Engineer: The target is ribosomal protein S18-alanine N-acetyltransferase from Marinomonas: MKVRAACFEDVGAITQLDKEANTHPWGEKLIKEALVSRHNWVIEGSENGQLLAWLTASRILDESELELIVVAPSARRQGYAHKLMLHWLSEMMTASVSHFILEVRESNQAAISLYLQMGFVQVGLRKHYYSSPAEHALLMSRLPEDHIDV

The starting minibinder is: MNAYEALKKALATGEPVEAEVPQKNNPQKLRILLIPEKEGVLAFFIKARASGGEHVLPVRFPRARIEDGKGIIENRKFRLEIDRSGVITQYILQ

The predicted pose of the binder on its target:
Amino acid sequence: MKVRAACFEDVGAITQLDKEANTHPWGEKLIKEALVSRHNWVIEGSENGQLLAWLTASRILDESELELIVVAPSARRQGYAHKLMLHWLSEMMTASVSHFILEVRESNQAAISLYLQMGFVQVGLRKHYYSSPAEHALLMSRLPEDHIDV
Amino acid sequence: MNAYEALKKALATGEPVEAEVPQKNNPQKLRILLIPEKEGVLAFFIKARASGGEHVLPVRFPRARIEDGKGIIENRKFRLEIDRSGVITQYILQ
């Protein structure tokens, strides 16, 4: 299975994936906005039009922020999130991005563990940032190391 | 107002000026607030998040000028060239 750039025609499949995978789905309107204004990658499934995972990220200058990553429930624990994040880091580093940031629910230990393994560290906390339920957000940043090979 | 006219006005008046920045080859919209300083500008790059709120990145550019129909703002890390239509081309210097 292969990472590819998303296109606008993916909006329906991404909306379906997000609805299945995300406890707080973005909805079609925000997904359309992300497809035109952000960097987007997907992993296709074996069925025509099926998507297993989606990552969307923004960029300002040499900084990129992971805004959402979702993996289909049936495709979890197969390294798809890791694969998407490696692609994001690689593509942005090729474009000379050196600082990577994200926010995550404090309770999301699986995601936090993945981010730590990928070189992210906690750099802050936003108290009561999330709702439904109310929860702190960890701010995590990947600090420049002496080079990640492209 | 586009970013070229905003820079020109900010440098001429000494007053802060805001612009929208179209992205070449990417329709992502970016807002920029240019605050003139004694030498150069302090720029706030502002982007709406899909989940709500804004991501704001302040960057100081100690050199800012209009030259040969281009706006140029520059520090040790970045050079940003702004054409007359307001499109920004970024050069990373390190």

Analyst: All structures and binding effects here come from computation rather than measurement.

Engineer: Binder K47 hydrogen-bonds to target S58 and the R59 backbone, and rests against I60. In which direction does K to R at position 47 push predicted binding?

Analyst: Nowhere; it stays put, so the starting design remains the reference. Arginine keeps only the R59 bond, suggesting the other contacts are dispensable here.

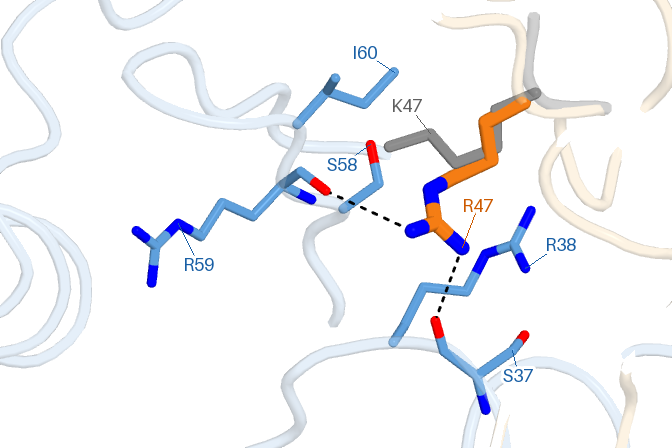
K to R at position 47 near target S58, R59 and I60, with the old side chain gray, the new orange and target residues blue. Here and below, any dashes link polar atoms that lie close in one sampled model; the discussion ignores those that don't recur across predictions.

Engineer: Binder R49 forms salt bridges with target E65 and E103, near the like-charged R126. With R to K at position 49, is the variant expected to hold on as well?

Analyst: Yes, just as well; the reference stands. Lysine keeps those bridges and hydrogen-bonds to target Y129. Either positive side chain seems to suit this acidic patch.

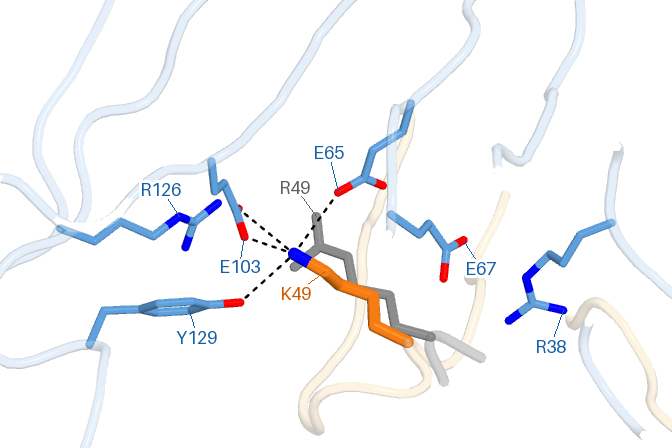
R to K at position 49, near target E65, E103, R126 and Y129.

Engineer: Binder N26 grazes target H39, while F78 packs against target L61 and D62. Do N to L at position 26 and F to S at position 78 affect modelled binding?

Analyst: Yes, they weaken it, so both are dropped. No reliable pose emerges. Tiny serine may leave L61 uncovered, but the swaps can't be separated.

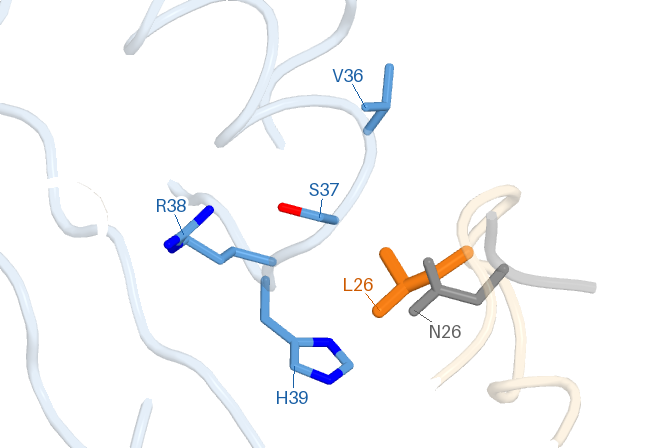
N to L at position 26, near target S37, R38 and H39.

Engineer: Binder A50 touches target W26 and bonds through its backbone to E67. Up, down or flat: what is predicted for A to L at position 50 with F to K at position 78?

Analyst: Up, making this the reference. Leucine keeps those contacts and also reaches target E33, A34 and R38, plausibly filling spare room. K78 takes over binder K77's salt bridge to target D62. Either swap could be responsible.

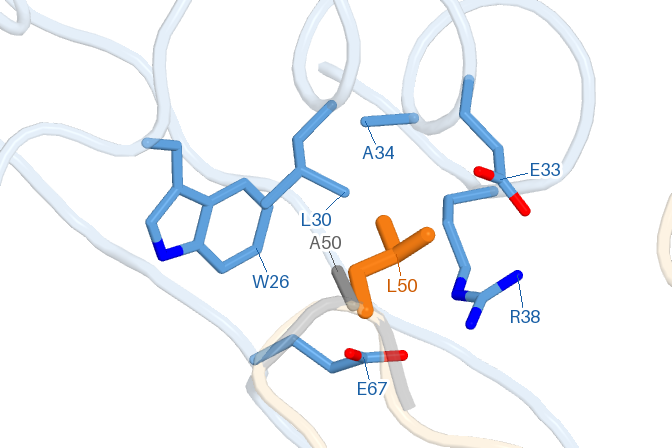
A to L at position 50, near target W26, E33, A34, R38 and E67.

Engineer: Binder Q23, in a loop, brushes target R59 and L61. Does Q to R at position 23 make a weaker predicted binder?

Analyst: Yes, weaker, so we keep glutamine. Arginine only skims R59. Like charges may repel, though so faint a contact explains little.

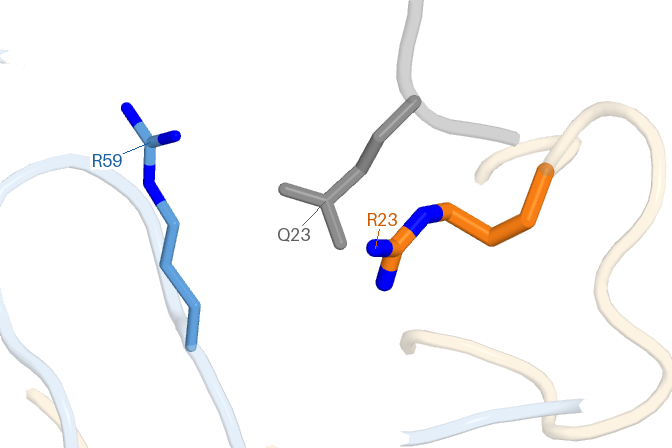
Q to R at position 23 near target R59, with the old binder laid onto the new pose.

Engineer: Binder K78 pairs with target D62. Compare K to H at position 78 with the reference: which is predicted to bind more tightly?

Analyst: The variant, which becomes the reference. Histidine packs against D62 without the salt bridge, and binder Q28 gains contact with target S37. A compact ring may fit this spot better than a flexible charged chain.

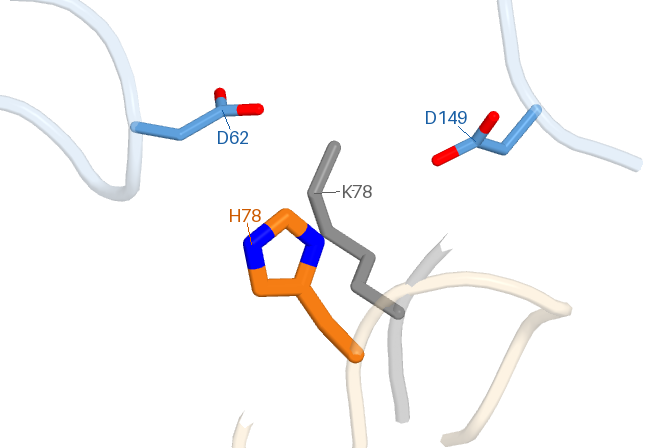
K to H at position 78, near target D62 and D149.

Engineer: Binder Q90 lies against target L61. Which way does Q to F at position 90 move computed binding?

Analyst: Downward, so glutamine stays. Phenylalanine still touches L61, but binder K47 changes partners, Q28 leaves target S37, and binder H55 leaves target I60. The bulky ring may nudge the interface out of place.

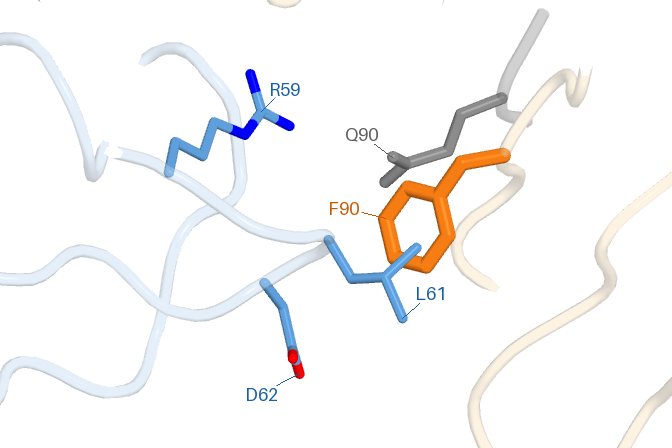
Q to F at position 90, near target R59, L61 and D62.

Engineer: Binder R76 only just reaches target D149 and V150. After R to Y at position 76, does the modelled grip hold up?

Analyst: Yes, about equally, and the reference is unchanged. Tyrosine finds no lasting partner, so this contact with the target's tail probably adds little.

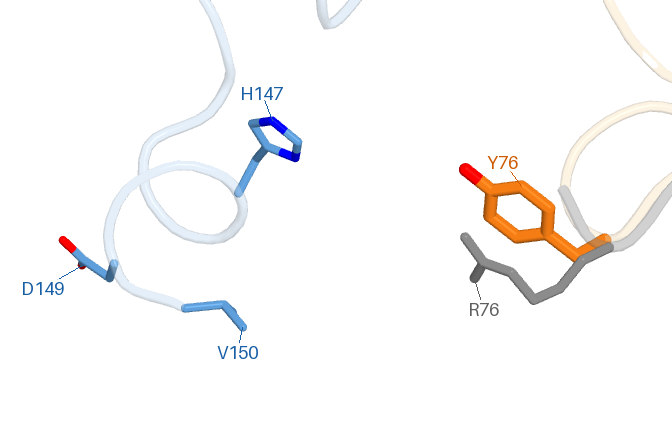
R to Y at position 76, near target H147, D149 and V150.

Engineer: Binder F45, on a strand, sits against target I60 and L61. Does F to Y at position 45 do anything to predicted binding?

Analyst: Yes, it weakens it greatly, and we keep phenylalanine. The variant has no dependable pose. The added hydroxyl probably crowds this hydrophobic patch or is buried without a hydrogen-bond partner.

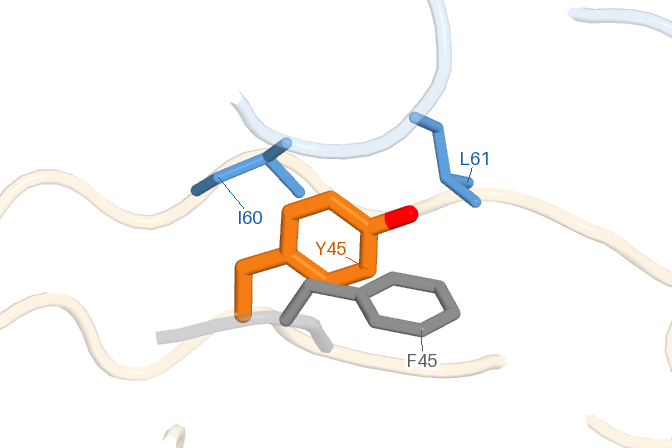
F to Y at position 45 near target I60 and L61, with the variant laid onto the earlier design's pose.

Engineer: Back to binder R76, at the fringe of target D149 and V150. Is the prediction for R to N at position 76 up, down or flat?

Analyst: Flat, so arginine stays. Like tyrosine, asparagine makes no stable contact, again suggesting a tolerant position.

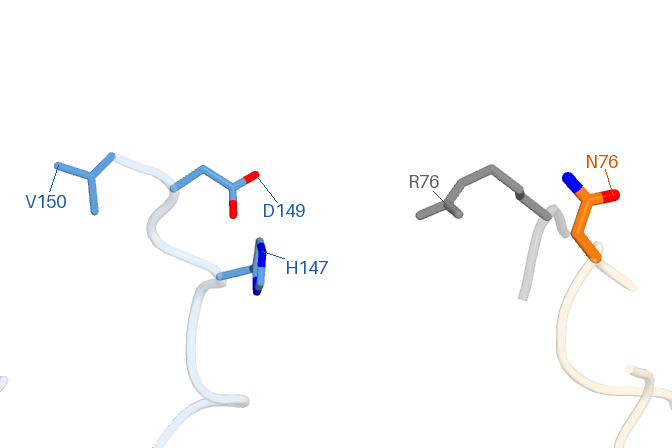
R to N at position 76, near target H147, D149 and V150.

Engineer: Binder P27 touches target V36 and S37; binder H55 packs against target I60 and I101 and hydrogen-bonds to E63. Would P to M at position 27 with H to R at position 55 weaken predicted binding?

Analyst: No, the pair strengthens it and becomes the reference. R55 forms a salt bridge with E63 and still touches I101. M27 hardly meets S37, but binder Q23 now engages target V36 and S37, and binder N26 meets target R38. Charge pairing and a loop freed from proline could both contribute.

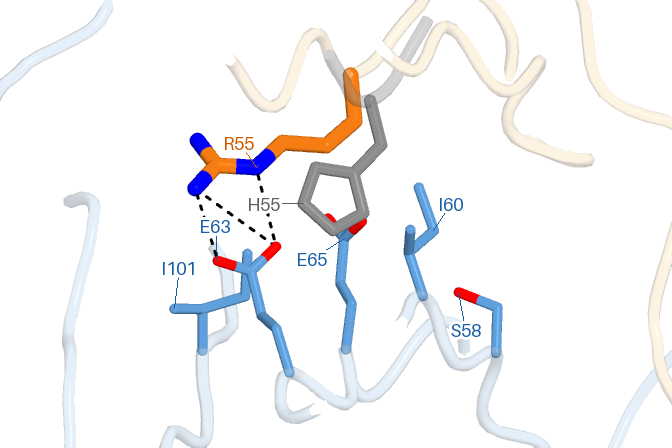
H to R at position 55, near target I60, E63, E65 and I101.

Engineer: Binder Q23 now hydrogen-bonds to target V36's backbone and touches S37, while Q90 meets target L61. Which should bind more tightly in the model, the reference or Q to E at position 23 plus Q to F at position 90?

Analyst: The reference, which we keep. E23 loses steady contact, perhaps because glutamate lacks glutamine's hydrogen-bond donor. F90 still touches L61, but it was already unfavorable alone, so E23's share is unclear.

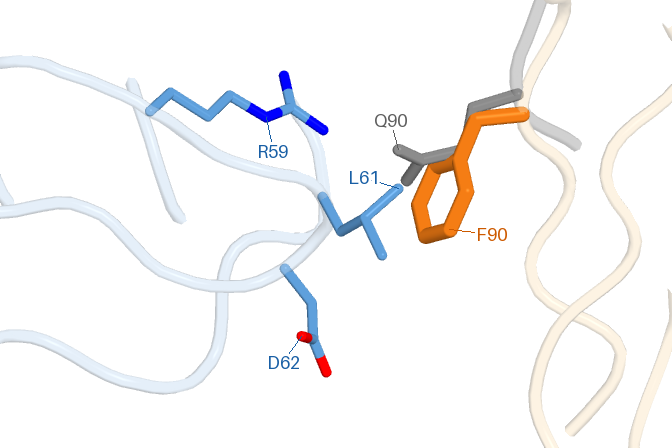
Q to F at position 90, beside target R59, L61 and D62.

Engineer: Binder K47 now contacts target S58, I60 and E65, and H78 lies against target L61 and D62. Where do K to R at position 47 and H to K at position 78 send predicted binding?

Analyst: Downward; neither is kept. R47 retains I60 but trades S58 and E65 for the R59 backbone, while K78 bridges to D62 and leaves L61. The earlier single swaps point toward position 78, although K47 now has a salt bridge to lose.

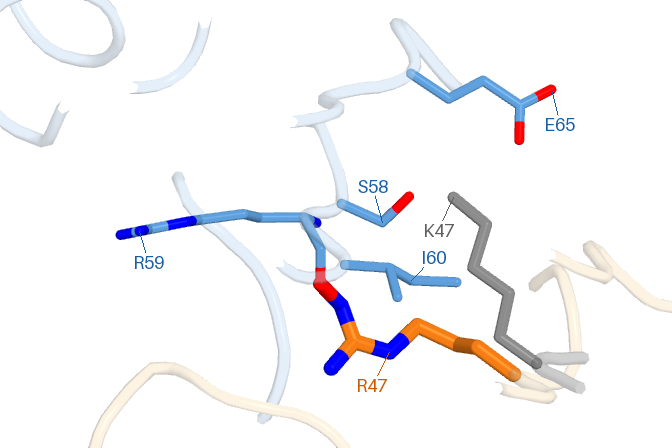
K to R at position 47, near target S58, R59, I60 and E65.

Engineer: Binder M27 skims target S37, and H78 covers target L61 and D62. With M to P at position 27 and H to K at position 78, is the expected hold as good?

Analyst: No, it is much poorer, so the reference stands. P27 touches target S37 and R38, and K78 pairs with D62, but binder Q23 loses target V36 and S37, and binder N26 stops packing against R38. Proline may restrict the loop, adding to lysine's likely cost.

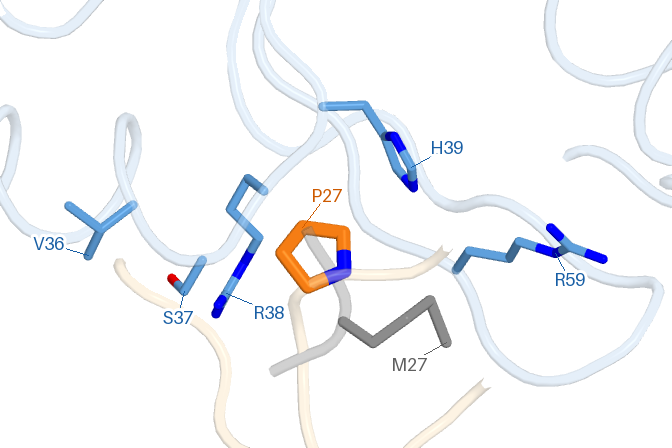
M to P at position 27, near target V36, S37 and R38.

Engineer: Binder L50 nestles among target W26, E33, A34 and R38, while L80 touches target L61. Do L to V at position 50 and L to Q at position 80 change computed binding?

Analyst: Yes, they weaken it sharply, and both are discarded. Valine exchanges target E33 for L30, glutamine scarcely reaches L61, and binder Q23 and N26 lose contacts. Poorer hydrophobic packing at either site could explain it.

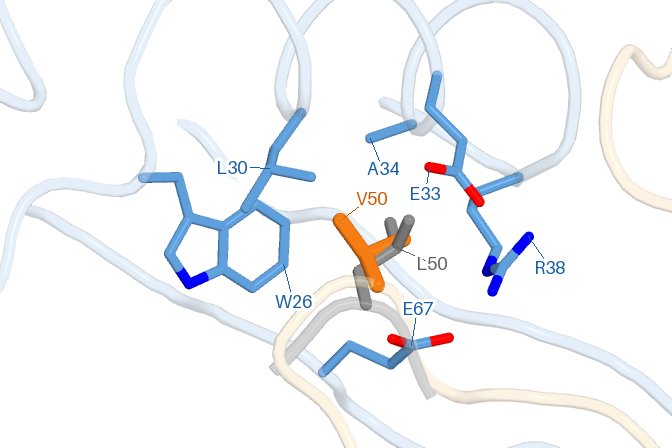
L to V at position 50, near target W26, L30, E33, A34 and R38.

Engineer: Binder R55 forms a salt bridge with target E63, as binder K77 does with target D62. Up, down or flat in the predictions: R to K at position 55 with K to E at position 77?

Analyst: Far down, so we keep the reference. K55 touches target I101 but misses E63, and E77 has no steady partner. Lysine may fall short, and D62 may repel glutamate; their shares are unresolved.

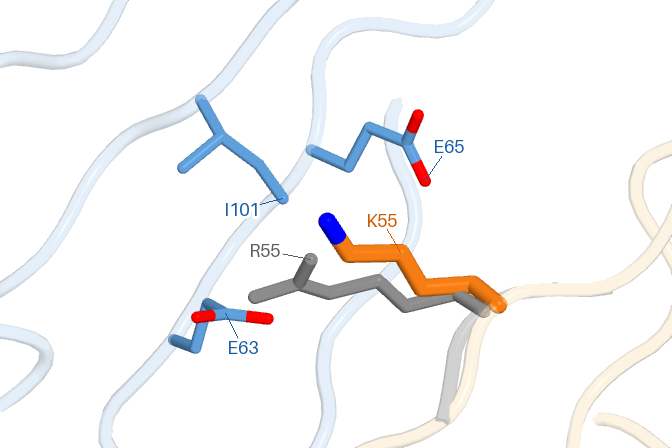
R to K at position 55, near target E63, E65 and I101.

Engineer: Which design comes out best overall?

Analyst: The reference carrying M27, L50, R55 and H78, predicted to bind far better than the start: MNAYEALKKALATGEPVEAEVPQKNNMQKLRILLIPEKEGVLAFFIKARLSGGERVLPVRFPRARIEDGKGIIENRKHRLEIDRSGVITQYILQ

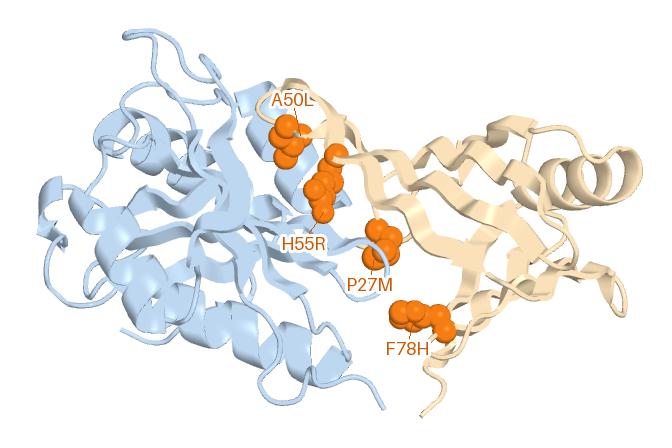
The final complex, with the target pale blue, the binder pale orange and side chains that differ from the start as orange spheres.

Engineer: What does this target want from a binder?

Analyst: The predictions favor hydrophobic cover for target I60 and L61, from binder F45 supported by L30, L57, V59 and L80. Around it, they favor positive side chains facing the target's acids: binder K47 at E65, arginine or lysine at position 49 by E65 and E103, R55 at E63 and K77 at D62. Histidine beats lysine at position 78.

They also favor binder L50 against target W26, and a loop with Q23 and M27 that reaches target V36 to R38. The evidence for positions 27, 50, 55, 77 and 80 comes only from paired swaps.

Position 76 looks tolerant. The predictions argue against a charge at position 23, phenylalanine at position 90 and, especially, tyrosine at position 45.